# Reading a nanobody interface with ribosomal protein uL23

Let's begin with a nanobody of 122 residues, positioned against its target, the large ribosomal subunit protein uL23.

The starting design: EVQLVESGGGLVQPGGSLRLSCAASGFPIRYYYMSWVRQAPGKGLEWIGEIFNAGLIHYNPSLKSLVTISRDNSKNTLYLQMNSLRAEDTATYYCTAEPMIESPDGVEPIYWGQGTTVTVSS

The target: MENRDIIKRPVITERSSEQMAQDKYTFDVDTRANKTQIKIAIEDIFNVKVDKVNVMNYKAKKKRVGRYNGYTNKRRKAIVTLKEGSIDFFN

Structure prediction before any mutation:
Amino acid sequence: MENRDIIKRPVITERSSEQMAQDKYTFDVDTRANKTQIKIAIEDIFNVKVDKVNVMNYKAKKKRVGRYNGYTNKRRKAIVTLKEGSIDFFN
Amino acid sequence: EVQLVESGGGLVQPGGSLRLSCAASGFPIRYYYMSWVRQAPGKGLEWIGEIFNAGLIHYNPSLKSLVTISRDNSKNTLYLQMNSLRAEDTATYYCTAEPMIESPDGVEPIYWGQGTTVTVSS
Repeated sequence: MENRDIIKRPVITERSSEQMAQDKYTFDVDTRANKTQIKIAIEDIFNVKVDKVNVMNYKAKKKRVGRYNGYTNKRRKAIVTLKEGSIDFFN
Repeated sequence: EVQLVESGGGLVQPGGSLRLSCAASGFPIRYYYMSWVRQAPGKGLEWIGEIFNAGLIHYNPSLKSLVTISRDNSKNTLYLQMNSLRAEDTATYYCTAEPMIESPDGVEPIYWGQGTTVTVSS
């Protein structure tokens, strides 16, 4: 599983946007990914250094079909805290 | 008002190359997941790929070697480069836009262009 296949999309909400000021970035990730794989992928993709990764699994209620893989129900999110660098999703 | 206009379609010989453009108006594309989708005659929709940051592009694995997605934020335009075209690549090609910033309810509109038709014929 390649590093860019692990990281799907950023999750950008009012809450997660506030967390970016604290170097915290939220991503949808592959449902099979562990914290180490996520750390390595983020560091490689964005050229940053990761302090910690917190993960959370949940089932989507019935919405938000994954655009590139076509499945509907399982999601895994990661909150990545950086110790070096930053990520700009909008440039 | 959000508007997406695809262009660059037409007739091309097998083995040829083609670049499609999608000009967006009413919003800056840098805040959107921009995607390409195609529909061959009589077939369902086939996702080609998406881009949201120049360093992170996801492709349909079956098309990955044939296509390149790019964007130009200053021109507010999305591009699809297709190489080594085959008859099965004949389709109407659409661009789409989905807001990156999610509402608390998580229901965001996805905008579609009218499509541009590509015909690959020998």

Every structure and every effect on binding described here comes from computer prediction, with no laboratory measurement behind it. Residues are numbered sequentially along each chain, rather than by an antibody scheme.

All three binding loops meet the target. From CDR1, R30 and Y31 rest against target F90, while Y33 lies over target R9 and P10. From CDR2, F52 touches target P10, N53 hydrogen-bonds to the backbone of target D88, and H58 sits beside target K8. From CDR3, M100 and I101 contact target I12 and F90. The binder's E50 and E98 each form a salt bridge with target R9.

Each candidate carries mutations in the binder, and we compare it with the best design so far, from which it is made.

## Around the target's C-terminal loop and R9

We start with N53Y+E102L+E108A, which ranks far worse than the starting design. Beforehand, binder N53 bonds to the backbone of target D88, binder E102 pairs backbone to backbone with target I12, and binder E108 has no lasting partner. Afterward, the nanobody cannot be placed reliably. A tyrosine may be too bulky at position 53, but we cannot separate that from the removal of the glutamates.

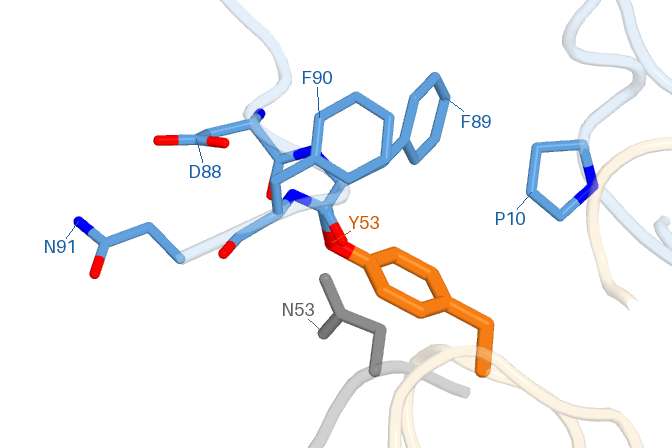
N53Y near target D88, F89 and N91, with the old side chain in gray, the new one in orange and target residues in blue. In every panel, a dashed line is a polar contact in that particular model; only those that persist from model to model count as bonds in the text.

Next is Y31R, and it scores below the starting design. The tyrosine leans on target F90, whereas with arginine the model is unsure where the binder sits. Plausibly, a flexible, charged side chain is a poor substitute for a ring against phenylalanine.

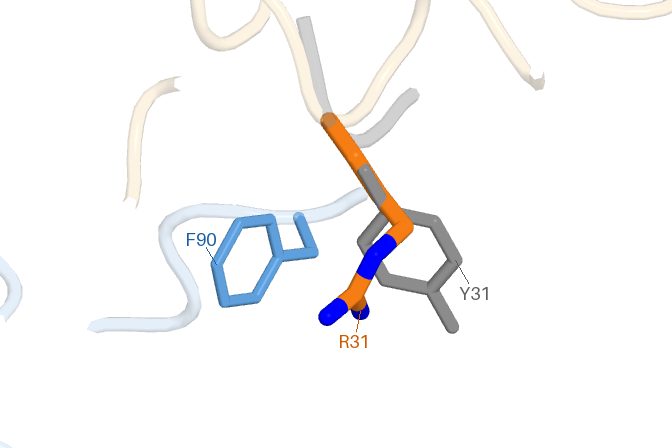
Y31R beside target F90.

E98N ranks far worse. It removes a carboxylate that pairs with target R9, and no dependable arrangement of the complex emerges. Asparagine is both neutral and shorter, so we can infer that this position benefits from a negative charge with enough reach to meet the arginine.

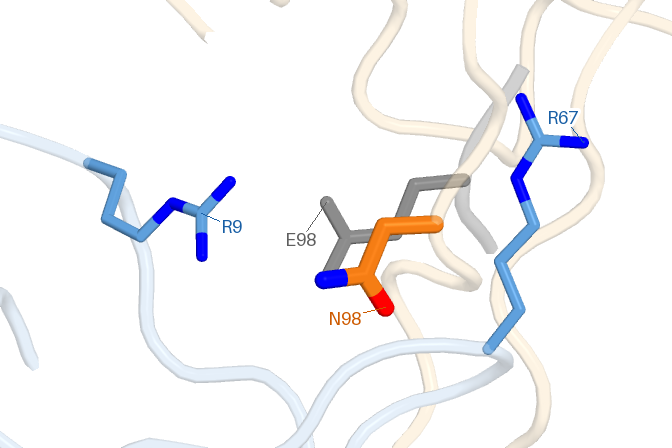
E98N with target R9 and R67.

Y33F scores above the starting design and becomes the best design so far. Removing the hydroxyl gives up a hydrogen bond to the backbone of target P10, yet the ring still covers target R9 and P10, and binder L56 now reaches target R4. Why might losing a bond help? A buried hydroxyl must shed its water, and the bond it gains may not repay that cost.

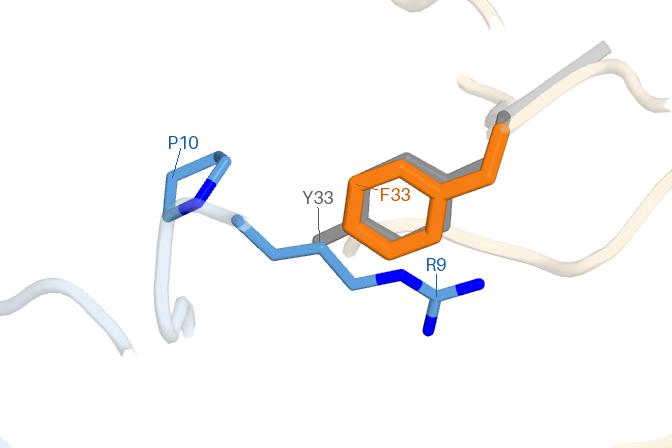
Y33F against target R9 and P10.

## CDR2 and the target's N-terminal stretch

With F33 carried forward, we try F52I+N53S+H58K, which ranks worse. Binder I52 touches target R9 as well as P10. At position 53, glancing contacts with target D88, F89 and N91 give way to equally faint ones with F46 and F89. Binder K58 stays against target K8, though its hydrogen bonds go to the backbone of target R4 and I7 instead of I7 and K8. Binder L56 leaves target R4. These modest rearrangements single out no culprit.

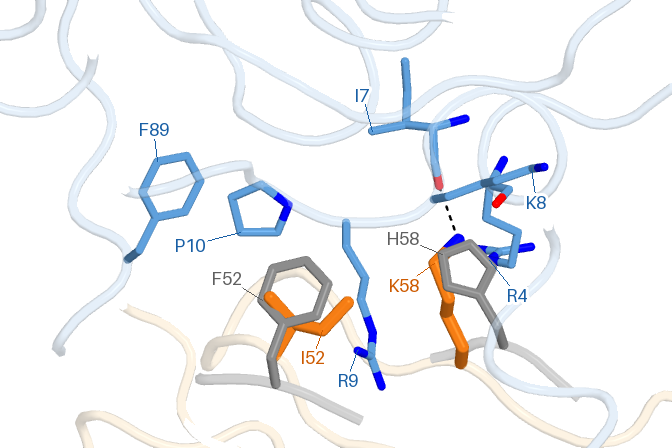
H58K and F52I along target R4, I7, K8, R9 and P10.

Now take F52I+N53A+G55A. It ranks better, and we carry all three mutations forward. Again I52 meets target R9 and P10, while A53 only brushes target F89. Where glycine grazed target R4, A55 hydrogen-bonds to it through its own backbone and nestles against the target's helical residues I45 and F46.

The whole nanobody shifts. Its L56 moves from target R4 to that same hydrophobic pair, its R71 bonds to the backbone of target F89, and its W47 leaves target Y68. Covering the helical patch is a reasonable explanation for the gain, though no single mutation can claim it.

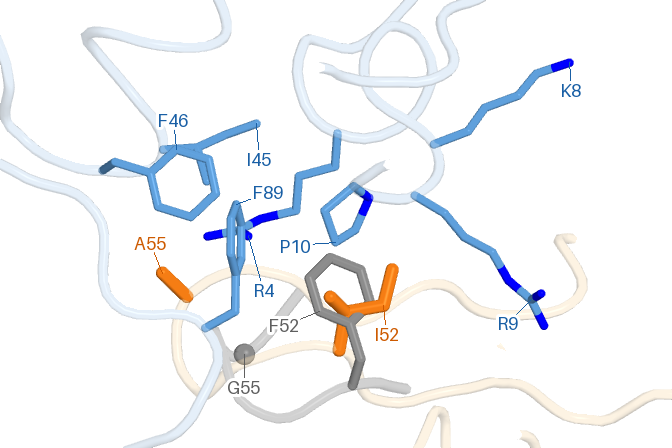
F52I and G55A with target R4, R9, P10, I45 and F46.

## The loops facing target R9, P10 and F90

Y31L+E98Y scores below this new best design. Leucine keeps position 31 in contact with target F90, but Y98 trades the salt bridge to target R9 for contact with target R64. The lost charge pair would fit what we saw with E98N, although the leucine may contribute too.

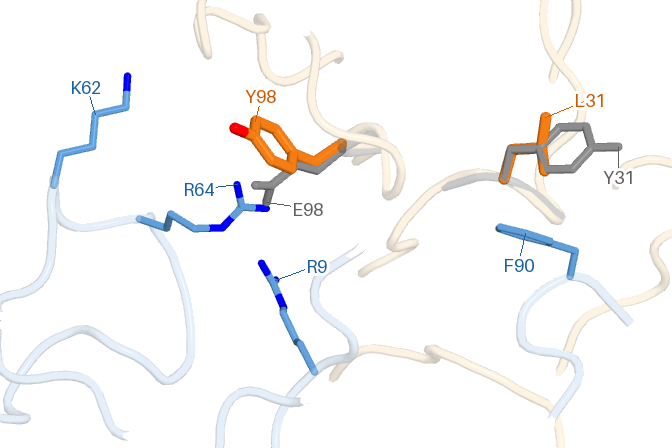
E98Y and Y31L with target R9, R64 and F90.

For R30K+F33Y+H58Y, the ranking is far worse. The original residues span the site: R30 on target F90, F33 on target R9 and P10, and H58 along target I7 and K8. The mutant gives no trustworthy geometry to inspect. It restores the hydroxyl that was disfavored earlier, but we cannot say how much of the drop comes from that.

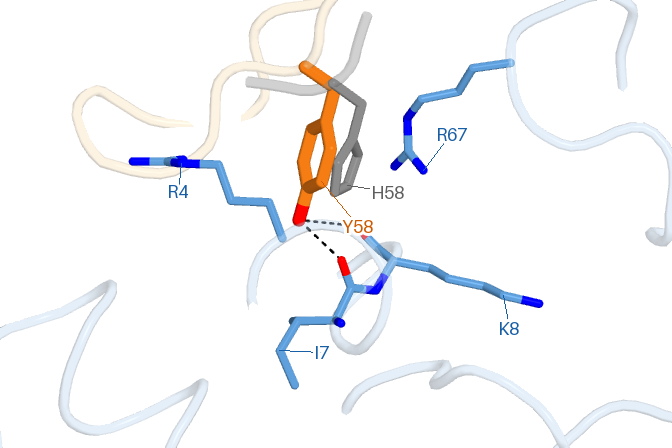
H58Y near target R4, I7 and K8.

Y31F+M100W+I110V scores far below the best design so far. F31 still meets target F90. W100 keeps methionine's contacts with target I12 and F90 and adds P10 and F89, while V110 finds target V65, where isoleucine had no regular partner. Binder E102 does lose touch with target T13, but the contacts hardly explain so large a fall. Notice that touching more of the target need not improve predicted binding.

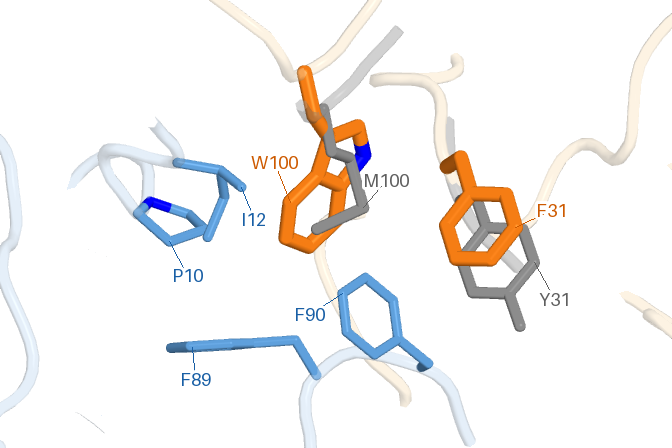
M100W and Y31F among target P10, I12, F89 and F90.

With F33S+I52V, the candidate ranks far worse. Both positions originally cover target R9 and P10. Now serine makes no persistent contact, and valine reaches only R9. The binder shifts, and although its A53 settles against target F89, it loses the E50 salt bridge to target R9, the R71 bond to target F89 and the M100 contact with target I12. The smaller side chains probably leave the center underfilled, with effects across the interface.

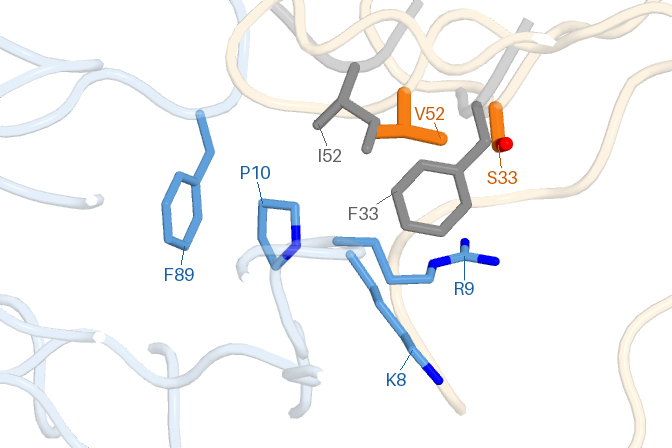
I52V and F33S near target K8, R9 and P10.

Y31I+I52K+E98T also scores far below the best design so far. It replaces the ring on target F90, the isoleucine over target R9 and P10, and a glutamate paired with that R9, and the model settles on no convincing placement. Adding a positive charge near an arginine while removing a negative one is likely unfavorable, though these effects are not tested separately here.

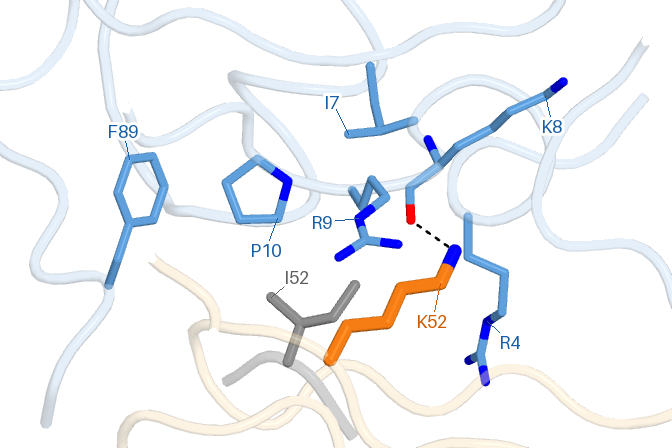
I52K beside target K8, R9 and P10.

## The flanks of the site, from target I45 to I12

On its own, R30F ranks worse. Phenylalanine still lies against target F90, but its side chain cannot make arginine's hydrogen bond to that residue's backbone. Binder R71 also loses its bond to target F89. This suggests that position 30 does best when it offers a hydrogen-bond donor along with a surface for packing.

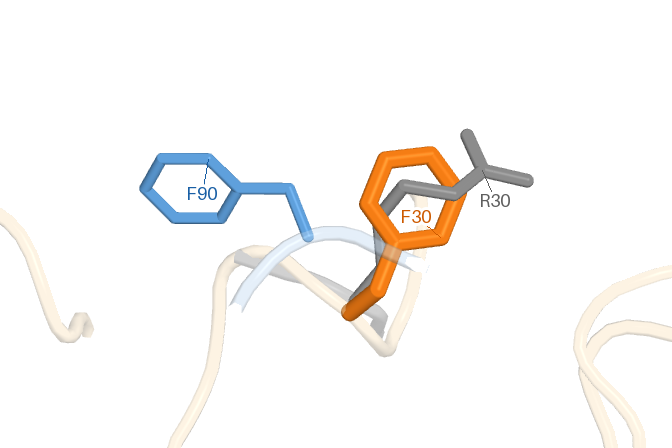
R30F next to target F90.

R30H+A55R+H58G scores far below the best design so far. H30 touches target F90 without the backbone bond. R55 contacts target I45 and bonds to its backbone, but gives up alanine's links to target R4 and F46. G58 keeps none of histidine's hold on target I7 and K8. As the binder moves, its L56 leaves the helical patch and its R71 leaves target F89. Several supports go at once, so the cost may well be shared.

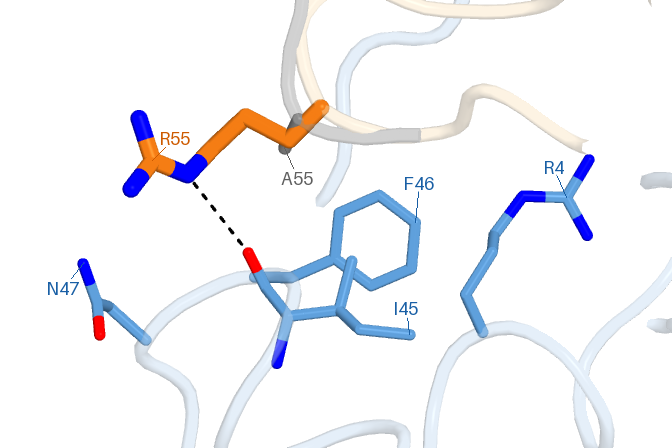
A55R with target R4, I45, F46 and N47.

Then comes F33N+I101V+E102D, ranking far worse. Before the change, binder F33 covers target R9 and P10, I101 meets target I12 and F90, and E102 lies along target I12 and T13. Afterward, the binding mode is too uncertain to read. Both CDR3 side chains become shorter, and the central ring becomes a small amide, which is the more drastic change chemically and a plausible suspect.

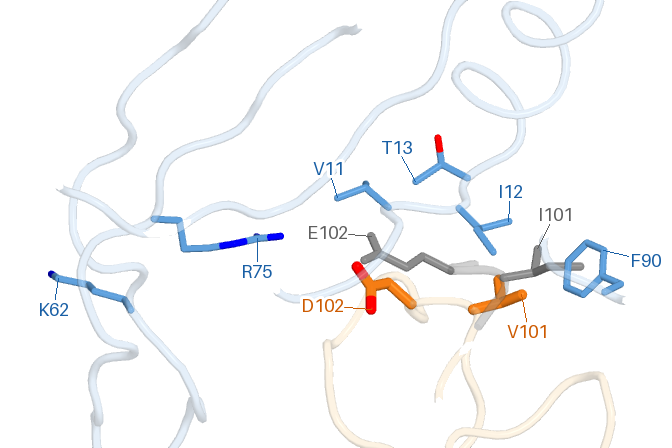
E102D and I101V near target I12, T13 and F90.

The single mutation Y31N scores below the best design so far. Asparagine only skims target F90, where tyrosine rested against it, and the bond from binder R71 to target F89 disappears. Together with Y31R, this points to a preference for a broad, largely nonpolar face at position 31.

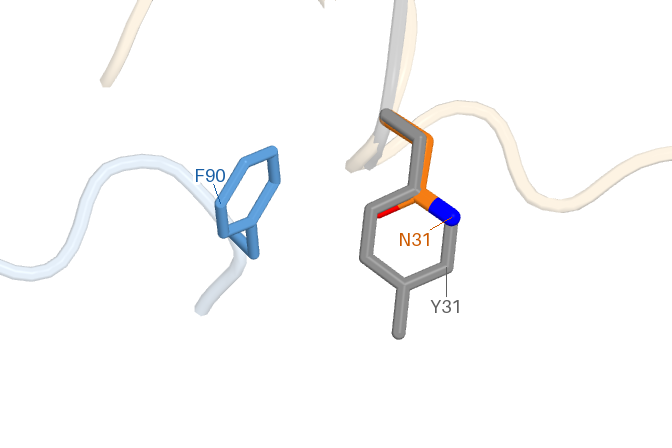
Y31N beside target F90.

## Across the center and out along CDR3

Y31Q+F33L ranks far worse. The rings facing target F90 and target R9 and P10 are both gone, and the prediction offers no reliable complex. Leucine is hydrophobic but lacks a flat face to lay against arginine and proline. That may matter, although the accompanying glutamine keeps us from being sure.

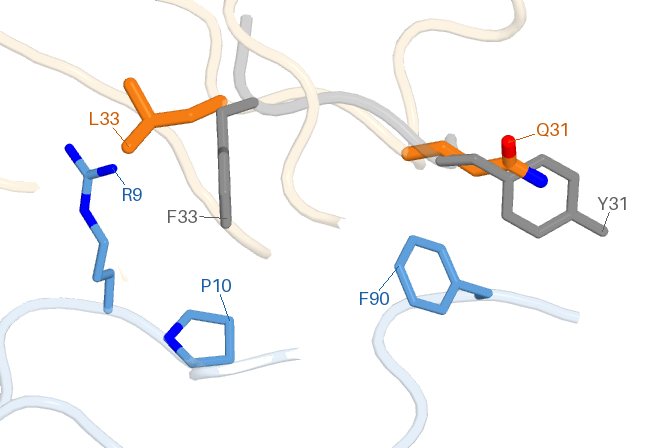
F33L and Y31Q with target R9, P10 and F90.

V107I scores about level with the best design so far, and we keep the valine. Neither side chain engages the target consistently, so it makes sense that one extra carbon has little effect on predicted binding.

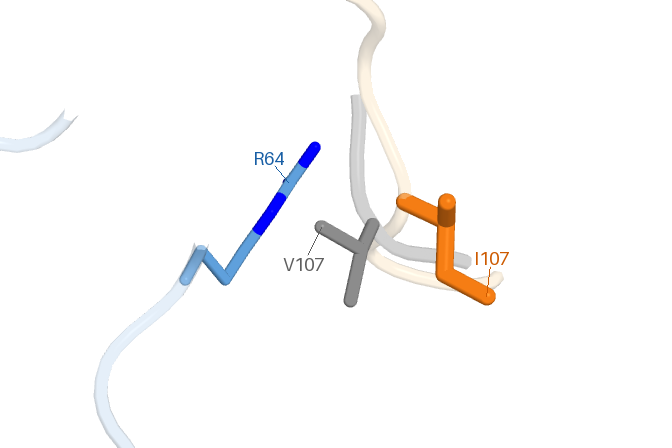
V107I with target R64.

I52W+A53N ranks better and becomes the best design so far. Tryptophan keeps the contacts with target R9 and P10 and adds a hydrogen bond to the backbone of target K8, something isoleucine's side chain cannot offer. The restored asparagine bonds to the backbone of target D88 and F89, where alanine only brushed F89.

Nearby, binder A54 pairs its backbone with that of target N91, and binder W47 and L56 regain target Y68 and R4, respectively. In exchange, A55 loses target I45, L56 loses target F46, and R71 loses its bond to target F89. The new hydrogen bonds plausibly outweigh these losses, with the credit belonging to the pair of mutations.

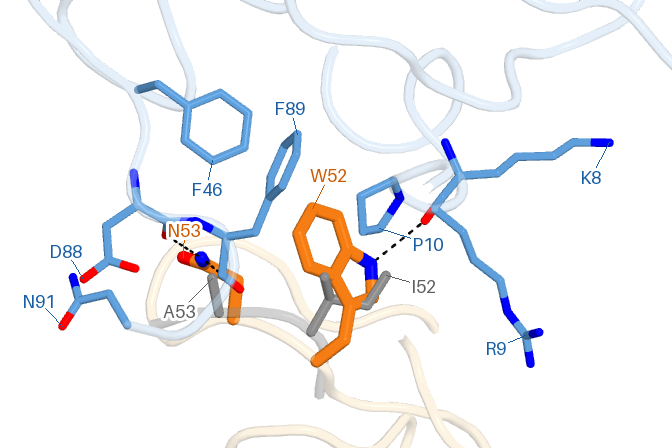
I52W and A53N with target K8, R9, P10, D88 and F89.

Built on that design, F33P scores far below it. The aromatic ring over target R9 and P10 is removed, and the nanobody no longer has a well-defined position. Proline covers much less surface and also constrains the backbone, and either effect could account for the result.

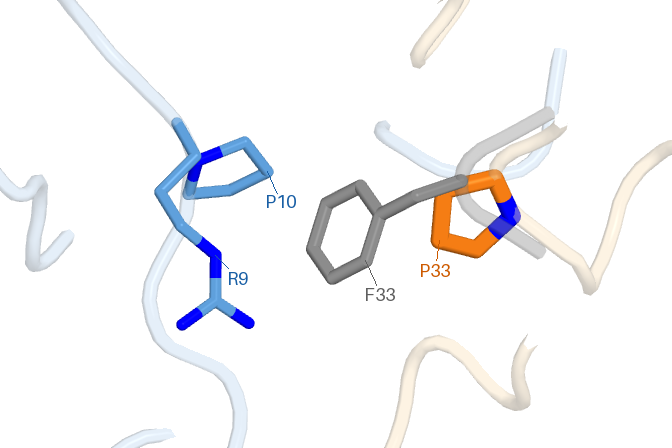
F33P at target R9 and P10.

## The interface as a whole

The best design overall is the one produced by I52W+A53N. It differs from the start by Y33F+F52W+G55A, since position 53 has returned to asparagine. It ranks far better than the starting design, and its interface is predicted with confidence.

Its sequence: EVQLVESGGGLVQPGGSLRLSCAASGFPIRYYFMSWVRQAPGKGLEWIGEIWNAALIHYNPSLKSLVTISRDNSKNTLYLQMNSLRAEDTATYYCTAEPMIESPDGVEPIYWGQGTTVTVSS

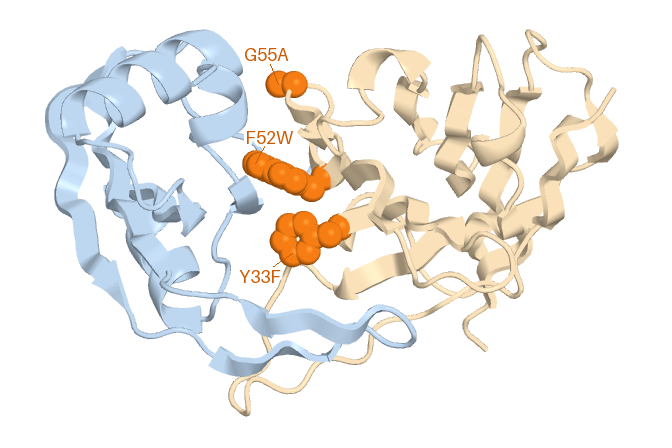
The whole final complex, with the target in pale blue, the binder in pale orange and the side chains that differ from the start as orange spheres.

So what does uL23 ask of a binder? At the center, the predictions favor aromatic side chains over target R9 and P10, with phenylalanine at binder position 33 and tryptophan at 52, the latter tested together with N53. They also favor keeping the binder's E50 and E98 paired with target R9, although only E98 is probed directly.

Around target F90, the favored binder offers the ring of Y31 and an arginine at 30 that both packs and donates a hydrogen bond. It retains the nonpolar M100 and I101 against target I12 and F90, with E102 running along the target backbone. In CDR2, a small A55 and a hydrophobic L56 cover target F46 and I45, while N53 and H58 bond to the target's main chain. Support for these CDR2 and CDR3 choices comes from combined mutations and modelled contacts, so it is less direct.

The predictions argue against removing the ring at 33 or adding a hydroxyl to it, putting asparagine or arginine at 31, and taking away negative charge near target R9. They favor a binder that keeps the center filled with flat hydrophobic side chains, matches that arginine's charge, and meets the surrounding target backbone with hydrogen bonds.